# Nanobody edits against *Azovibrio restrictus* acylphosphatase

The target is acylphosphatase from *Azovibrio restrictus*, possibly a single domain of it, and the binder is a nanobody. Residues are numbered sequentially along each chain.

Target sequence: MKSETMHLLISGLVQGVGYRASLQREATARHIEGWVRNLASGQVEALVCGTPFAIDSLLDWARQGPPGARVDEIGCEPSSASVPPGYGFQVHPSP

Starting binder sequence: DVQLQASGGGSVQAGGSLRLSCVASQNIFINNMVGWYRQVPGSQRERVALIAGENTAYAGSVEGRFTISRDNAKNSIYLQMNNLKPEDSAVYYCRAMGLKSYWGQGTQVTVSS

Modelled complex:
């Protein structure tokens, strides 16, 4: 299966609810590599690299999020960015 | 607002072919993750075929028989379904995932033995 890289922008009540840590666990379980971080806007931003079906499965979880989250919208578009092989899925600092 | 219109379903005997079409009222398929899903009543909707970036993926049960394609000039995606089996019978839905998630209303495919 070929991997694809997608950029995610997650809107709603998604900061301060354990969203980044939960996304890290869910991405890791699906063999998705990349990163996640909070934005000053209140959104959560992620880069996800994996098979299209793995990414779609992650998005199904991401629309619900952890308990306490309210996810209003997820933007998802192809990205030319990458992470090194074996990078895993990391929580990054806010920019 | 954006509307997705799926069509091309129908009844066909096993071994036959159908081509599903999904037309958007606006150009929302370009650059988006897009695909076809199917659902049998009482079951979860399952992934059939996706395009993400330049890559395609298919459910194992349809690989080699189904082909997804995208025609950005016509604001459309397609699913060519060959060598159809009774277990392919379902309502088929198209979807685009960009800034929002958009779904079509579904088109029924019925395959008789």
């Amino acid at each position: 299966m070929k991997s694809e890289t997608m950029h995610l922008l997650i809107s709603g009540l998604v900061q301060g609810v354990g969203y980044r840590a939960s996304l890290q666990r869910e991405a890791t379980a699906r063999h998705i590599e990349g990163w996640v971080r909070n934005l000053a806007s209140g959104q959560v931003e992620a880069l996800v690299c994996g098979t299209p079906f793995a990414i779609d499965s992650l998005l199904d979880w991401a629309r619900q999020g952890p308990p306490g989250a309210r996810v209003d919208e997820i933007g998802c578009e192809p990205s030319s960015a990458s992470v090194p092989p074996g990078y895993g899925f990391q929580v990054h600092p806010s920019p | 607002d954006v509307q997705l219109q799926a069509s091309g379903g129908g009844s066909v005997q096993a071994g036959g072919s159908l081509r599903l079409s999904c037309v958007a009222s606006q150009n929302i398929f370009i650059n988006n993750m897009v695909g076809w899903y199917r659902q049998v009543p009482g079951s979860q909707r399952e992934r059939v075929a996706l395009i993400a970036g330049e890559n395609t993926a298919y459910a194992g049960s349809v690989e080699g028989r189904f082909t997804i394609s995208r025609d950005n000039a016509k604001n459309s995606i397609y699913l060519q379904m060959n060598n159809l089996k009774p277990e392919d019978s379902a309502v088929y839905y198209c979807r685009a995932m960009g800034l929002k998630s958009y779904w079509g209303q579904g088109t029924q495919v019925t395959v008789s033995s």

Every structure and binding outcome here is computed, not measured: nobody has made or tested any of these binders.

## Y58S

Q: The starting design serves as the first template, the term used here for the best design so far. In its CDR2, Y58 sits at the edge of the interface and makes only light contact with the target's F53, a helix residue. The edit swaps this large aromatic side chain for a small polar one. Assess whether the Y58S mutant is likely to gain or lose affinity for the target.

A: It is likely to lose affinity, and the predicted drop is large. The model no longer settles on a trustworthy placement of the mutant, so there are no new contacts to read. Serine has no ring and far less surface to offer F53, which is a plausible reason. The template stays as it is.

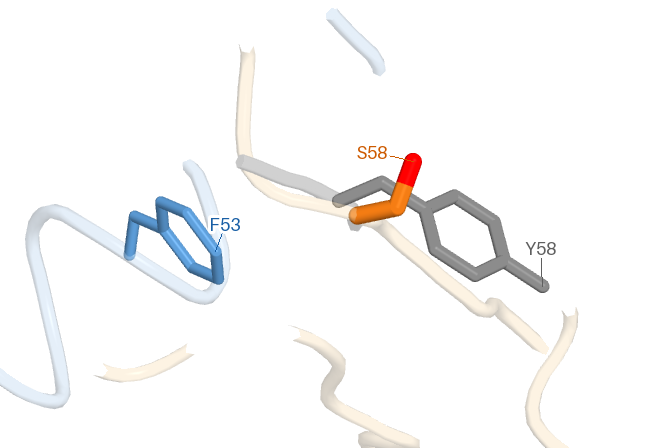
Close-up of Y58S laid onto the earlier design's pose, with the old side chain in gray, the new one in orange and the target's F53 in blue. These views use one predicted model apiece and draw its polar contacts as dashes; some don't hold up in repeat predictions, and the text doesn't count them.

## M97Q

Q: M97 lies in CDR3, close to the target's D56, L59, R63 and C76 but with only slight contact to each. The edit replaces a greasy side chain with a polar one of similar length. Is the M97Q mutant predicted to be a worse binder than the template?

A: No, it is predicted to bind better, and by a large margin. Q97 now hydrogen-bonds to D56 and R63 and packs against L59. Nearby, the backbones of G98 and L99 hydrogen-bond to R63, and L99 also pairs backbone to backbone with I74. Y37 gives up its packing on D56. The likely reason is polarity: an amide can hydrogen-bond with the charged residues here, while methionine's side chain is poorly suited to that. M97Q is carried forward into the template.

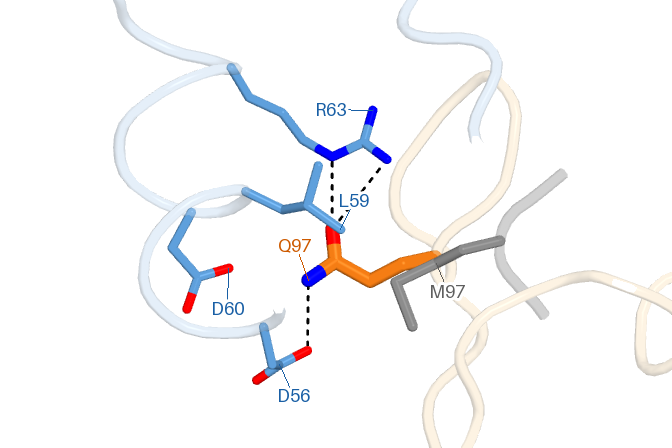
Close-up of M97Q, with the target's D56, L59, D60 and R63.

## L99F

Q: I am working through a panel of designs and would really appreciate your view. L99, in CDR3, uses its backbone to hydrogen-bond to the target's R63 and to pair with the backbone of I74. Does L99F, which puts an aromatic ring in place of a branched aliphatic chain, make the binder stick better to the target?

A: No, it is predicted to make binding worse. F99 keeps both backbone hydrogen bonds, and Q97 even gains one to D60. The listed contacts therefore don't explain the loss. The larger ring may simply fit less well, but that is a guess. The template is unchanged.

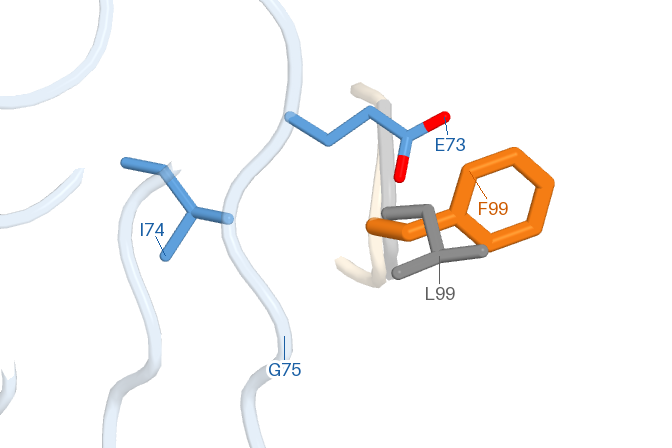
Close-up of L99F, with the target's E73, I74 and G75.

## G53A

Q: G53 is a CDR2 glycine that lightly touches the target's E4 and P78. The edit adds a single methyl group. Would G53A leave the binder binding the target any differently from the template?

A: Yes, more weakly, according to the prediction. The modelled binder also takes up a different pose, in which A53 packs against E73 instead of lying near E4 and P78. Even a methyl group adds bulk where glycine has none, and that may be enough to disfavor the original arrangement. With the whole pose changed, the loss can't be pinned on one contact. The template keeps G53.

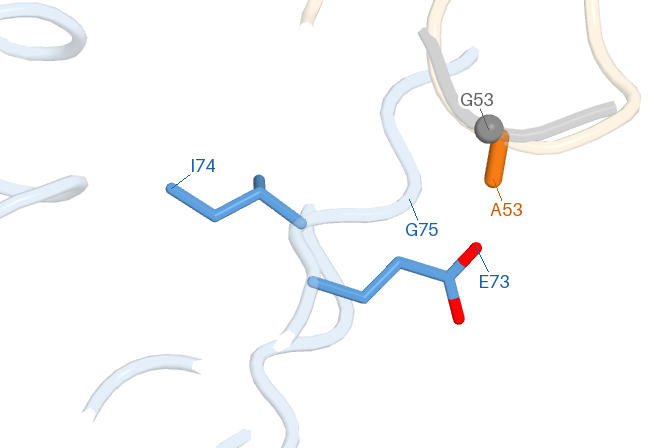
Close-up of G53A, the old binder laid onto the new pose, with the target's E73, I74 and G75.

## N31K/N55T

Q: This mutant carries two edits at once. N31, in CDR1, only grazes the target's C76, E77 and P78. N55, in CDR2, hydrogen-bonds through its side chain to E4 and to the backbone of S3. Lysine at 31 brings a positive charge, and threonine at 55 brings a smaller side chain that keeps a hydroxyl. Assess whether the N31K/N55T mutant is likely to gain or lose affinity for the target.

A: It is likely to gain affinity. K31 packs on E77 and forms a salt bridge with it, a sensible pairing of opposite charges. T55 keeps the hydrogen bond to E4, loses the one to S3, and packs on K2, E4 and P52. Because the edits are made together, their separate shares of the predicted gain are unknown. Both are carried forward into the template.

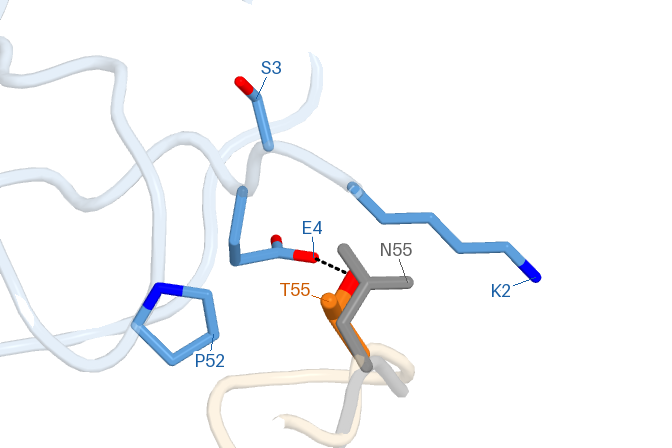
Close-up of N55T, with the target's K2, S3, E4 and P52.

## Y58D/K100P

Q: Two edits again. Y58 still rests lightly near the target's F53, and K100, in CDR3, lies lightly against R63 and D72. The first edit trades an aromatic ring for a negative charge; the second trades a long, positively charged chain for proline. Is the Y58D/K100P mutant predicted to be a worse binder than the template?

A: Yes, it is predicted to bind far worse. No reliable pose emerges, so neither D58 nor P100 can be given contacts. Losing the aromatic ring at 58 may well contribute, since F53 offers nothing for a charged side chain to pair with. Proline's rigidity could also disturb the CDR3 loop. The pair can't say which edit does the damage, and the template keeps both original residues.

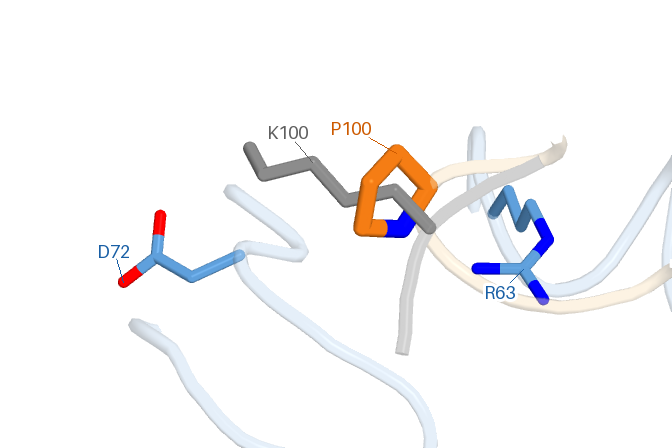
Close-up of K100P laid onto the earlier design's pose, with the target's R63 and D72.

## E54K

Q: Here is another mutant from the panel, and again your view would help. E54, in CDR2, has only a faint contact with the target's E4. The edit reverses its charge from negative to positive. Does E54K make the binder stick better to the target?

A: No, it is predicted to make binding much worse, and the model finds no dependable pose. This is surprising on charge alone, because a lysine near E4 might be expected to help. The contacts don't explain the result. The template keeps E54.

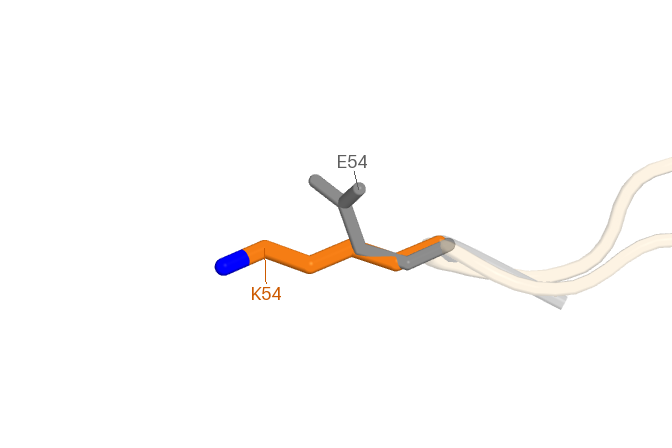
Close-up of E54K laid onto the earlier design's pose, with no target residue close enough to be drawn.

## Q97N

Q: Q97, now part of the template, hydrogen-bonds to the target's D56 and R63 and packs on L59. Asparagine carries the same amide on a side chain one carbon shorter. Would Q97N leave the binder binding the target any differently from the template?

A: Yes, far more weakly, by prediction. N97 keeps its hydrogen bond to R63 but loses both the one to D56 and the packing on L59. Around it, M33 picks up L59 but lets go of M6, T55 no longer packs on E4, and L99 no longer packs on E73. The likely reason is reach: the shorter side chain can't serve all of glutamine's partners at once. Q97 stays in the template.

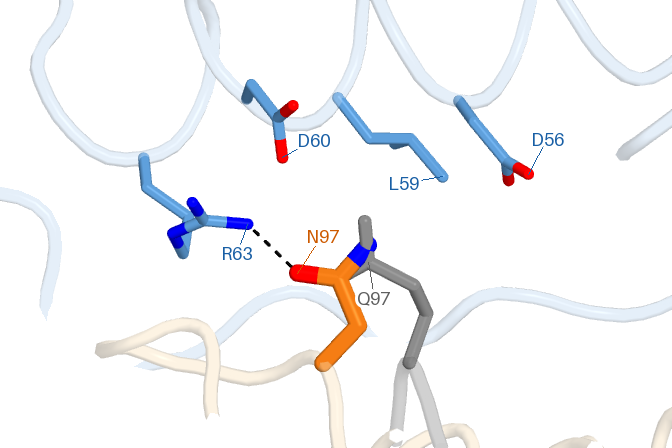
Close-up of Q97N, with the target's D56, L59, D60 and R63.

## A59L

Q: A59, at the end of CDR2, packs its small side chain on the target's F53. Leucine is larger and also hydrophobic, so it could in principle cover more of that ring. Assess whether the A59L mutant is likely to gain or lose affinity for the target.

A: Likely neither; the predicted affinity roughly holds. L59 on the binder touches F53 only lightly, less than alanine does. The added hydrophobic bulk apparently finds no useful surface to cover. The template keeps A59.

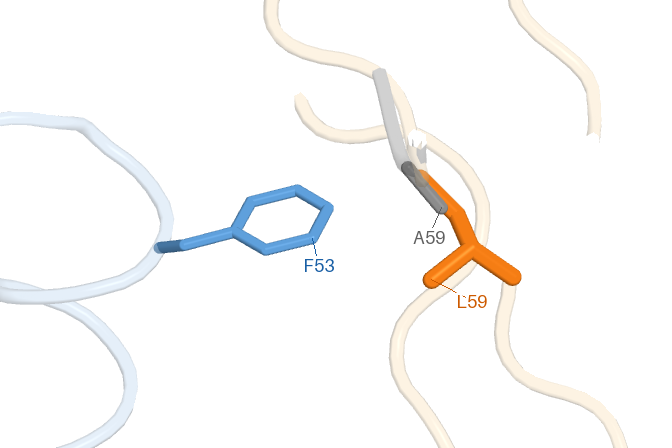
Close-up of A59L, with the target's F53.

## M33V

Q: M33, in CDR1, packs on the target's M6, P52, I55 and D56. Valine is also hydrophobic, but shorter and branched. Is the M33V mutant predicted to be a worse binder than the template?

A: No, it is predicted to bind better. V33 packs on D56 and L59 and gives up M6, P52 and I55, so its own contacts become narrower. Meanwhile, the side chain of Q97 gains a hydrogen bond to the backbone of D56. A more compact hydrophobic residue may suit this spot and leave Q97 better placed, though the contacts only partly account for the gain. M33V is carried forward into the template.

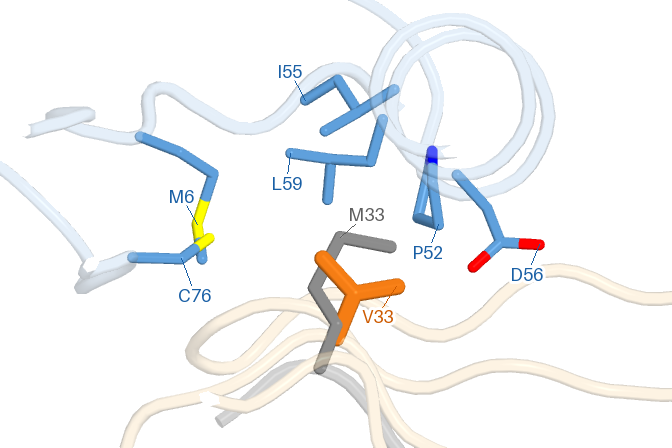
Close-up of M33V, with the target's M6, P52, I55, D56, L59 and C76.

## R95Y

Q: Next from the panel is a CDR3 edit. R95 forms salt bridges with two acidic residues on the target's helix, D56 and D60. Tyrosine is large and can hydrogen-bond, but it carries no positive charge. Does R95Y make the binder stick better to the target?

A: No, it is predicted to make binding much worse, with no trustworthy pose left to describe. The likely reason is charge: tyrosine can't replace arginine's salt bridges to the two aspartates. The template keeps R95.

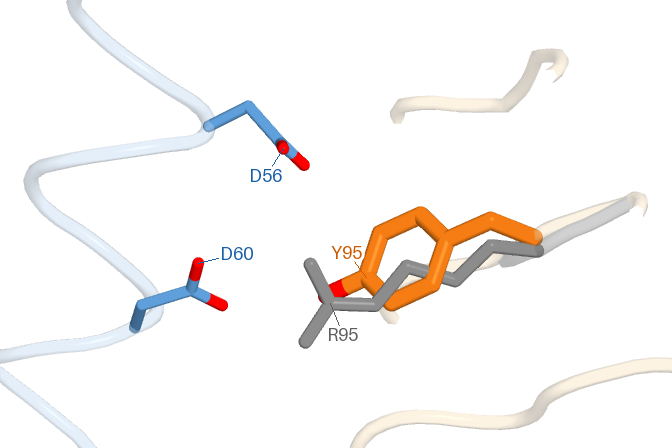
Close-up of R95Y laid onto the earlier design's pose, with the target's D56 and D60.

## Q97K

Q: The side chain of Q97 now hydrogen-bonds to the target's D56, D60 and R63, and also to the backbone of D56, while packing on L59. Lysine is similarly long but positively charged, with two aspartates and an arginine nearby. Would Q97K leave the binder binding the target any differently from the template?

A: Yes, more weakly, according to the prediction. K97 does form salt bridges with D56 and D60 and packs on D56 and L59. But its hydrogen bond to R63 is gone, R95 loses its salt bridge with D56, and S101 no longer packs on R63. A second positive charge probably competes with R95 for the same acids, and it sits near the like-charged R63. The template keeps Q97.

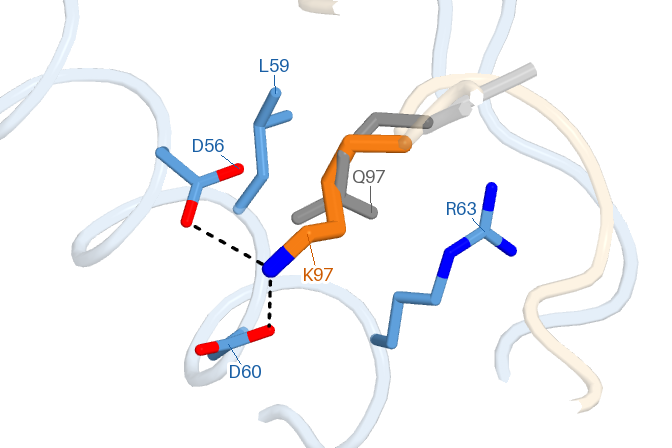
Close-up of Q97K, with the target's D56, L59, D60 and R63.

## V33A

Q: V33, now in the template, packs on the target's D56 and L59. Alanine is still nonpolar but smaller. Assess whether the V33A mutant is likely to gain or lose affinity for the target.

A: It is likely to lose affinity, and the predicted loss is large. The model offers no reliable pose. Alanine probably has too little side chain to fill the space that valine fills. The template keeps V33.

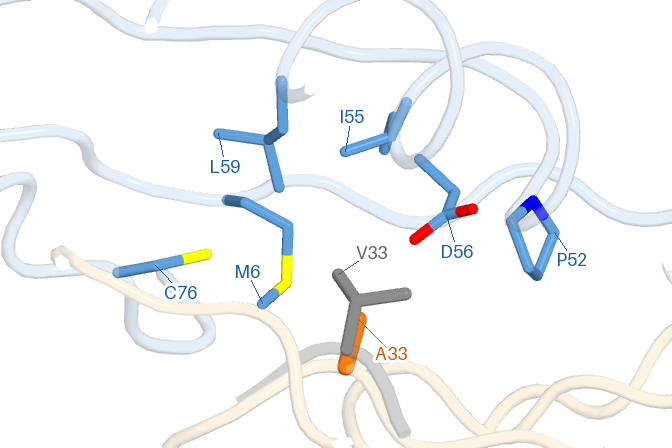
Close-up of V33A laid onto the earlier design's pose, with the target's M6, P52, I55, D56, L59 and C76.

## S101F

Q: S101, near the end of CDR3, packs its small side chain on the target's R63. Phenylalanine offers a much larger, aromatic surface. Is the S101F mutant predicted to be a worse binder than the template?

A: Yes, it is predicted to bind worse. F101 packs on both R63 and I74, and N32 gains a backbone-to-backbone hydrogen bond with C76. Against that, the backbone of L99 loses its hydrogen bond to R63. The bulky ring may crowd the neighboring loop, costing more than its extra packing returns. The template keeps S101.

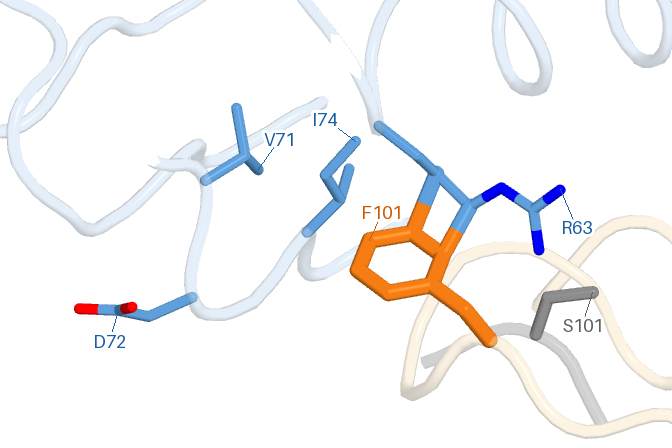
Close-up of S101F, with the target's R63, V71, D72 and I74.

## N32R

Q: One more from the panel. N32, in CDR1, brushes against the target's M6 and C76. Arginine is much longer and positively charged. Does N32R make the binder stick better to the target?

A: No, it is predicted to make binding worse. R32 holds no steady contact with the target. Neither M6 nor C76 offers a negative charge, so the arginine probably gains nothing to offset its size and flexibility. The template keeps N32.

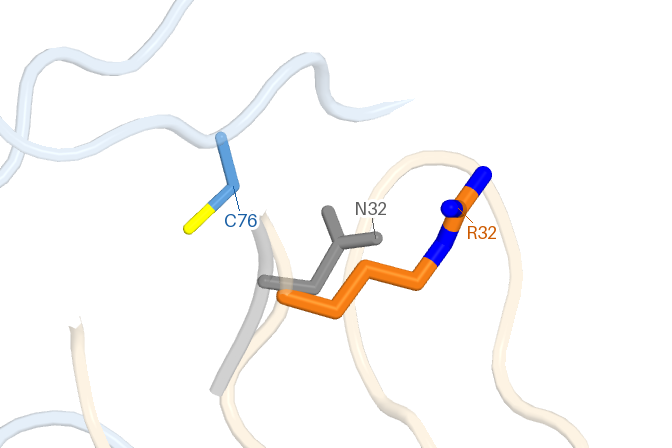
Close-up of N32R, with the target's C76.

## K100L

Q: K100 lies lightly against the target's R63 and D72. Leucine removes the positive charge and leaves a shorter, hydrophobic side chain. Would K100L leave the binder binding the target any differently from the template?

A: Yes, far more weakly, by prediction. Yet the modelled contacts look respectable: the backbone of L100 hydrogen-bonds to R63, and the side chain of Q97 gains a hydrogen bond to the backbone of D60. They don't explain so large a loss. Losing a positive charge near D72 is one possible factor. The template keeps K100.

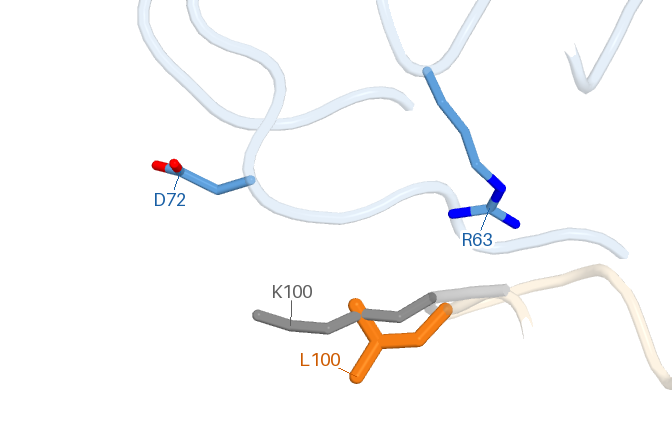
Close-up of K100L, with the target's R63 and D72.

## Y58F

Q: Y58 is still in light contact with the target's F53. This edit removes only the hydroxyl and keeps the aromatic ring. Assess whether the Y58F mutant is likely to gain or lose affinity for the target.

A: Likely neither; the predicted affinity stays about where it is. F58 touches F53 as lightly as tyrosine does. The hydroxyl seems dispensable here, which fits the idea that the ring is the part that matters. The template keeps Y58.

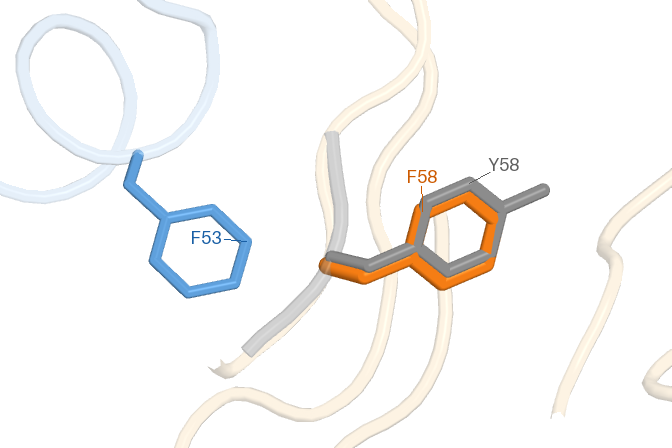
Close-up of Y58F, with the target's F53.

## A52R

Q: A52, in CDR2, packs on the target's E4 and P52. Arginine is far larger and brings a positive charge close to the acidic E4. Is the A52R mutant predicted to be a worse binder than the template?

A: Yes, it is predicted to bind far worse. R52 does form a salt bridge with E4, and Q97 now packs on R63. However, V33 loses its packing on both D56 and L59, and T55 loses its packing on K2. The long side chain probably needs room that the close packing around it can't spare, so one new salt bridge doesn't make up the difference. The template keeps A52.

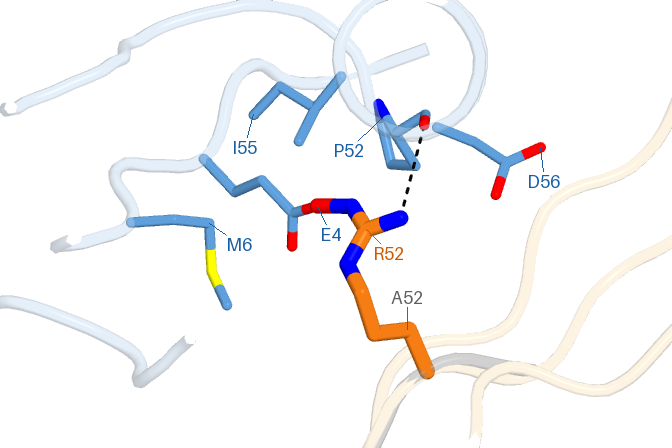
Close-up of A52R, the old binder laid onto the new pose, with the target's E4, M6, P52, I55 and D56.

## The best design overall

Q: Which design comes out on top?

A: The template carrying N31K/M33V/N55T/M97Q does. It is predicted to bind far better than the starting design, and its modelled interface is confident.

Final binder sequence: DVQLQASGGGSVQAGGSLRLSCVASQNIFIKNVVGWYRQVPGSQRERVALIAGETTAYAGSVEGRFTISRDNAKNSIYLQMNNLKPEDSAVYYCRAQGLKSYWGQGTQVTVSS

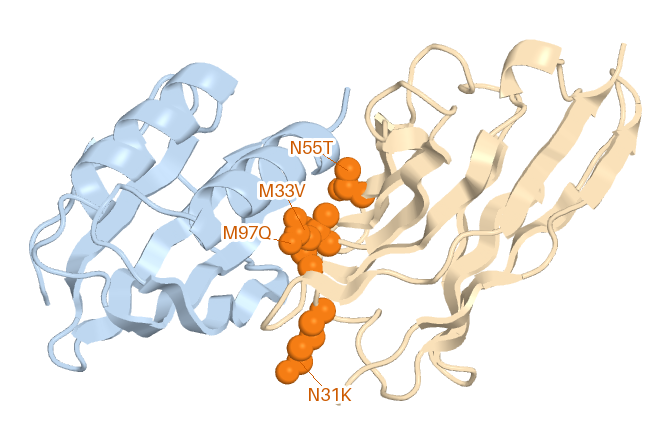
The whole final complex, with the target in pale blue, the binder in pale orange, and the side chains that differ from the start shown as orange spheres.

## What this target wants from a binder

Q: Which positions carry the interface, what should each one hold, and what is best avoided?

A: The predictions favor a binder centered on the target's acidic helix, around D56 and D60. Position 95 needs a positive charge there: arginine pairs with both aspartates, and tyrosine fails badly. Position 97 favors a neutral amide with glutamine's reach. Methionine lacks the polarity, asparagine is too short, and lysine disturbs R95's pairing.

Position 33 wants a compact hydrophobic side chain. Valine is predicted to beat methionine, while alanine is much worse. Position 58 appears to want an aromatic ring, with or without a hydroxyl. Serine does badly there, and so does aspartate, though aspartate is tried only alongside K100P. Lysine is the best residue tried at position 100, for reasons the contacts leave unclear.

At the edge of the site, K31 pairs with E77, and T55 keeps a hydrogen bond to E4 while packing on its neighbors. These two arrive together, so the value of each remains open.

The predictions also favor keeping small residues small where space looks tight: G53, A52 and S101 all lose out to larger replacements. A59 is more tolerant, but extra bulk there gains nothing. L99 and N32 are also best left alone among the changes tried.

Finally, a new contact is not a gain in itself. The added lysine at 97 and arginine at 52 both form salt bridges, yet both mutants are predicted to bind worse as neighboring contacts fall away. A positive charge seems most useful where it meets an acid without disturbing the packing around it.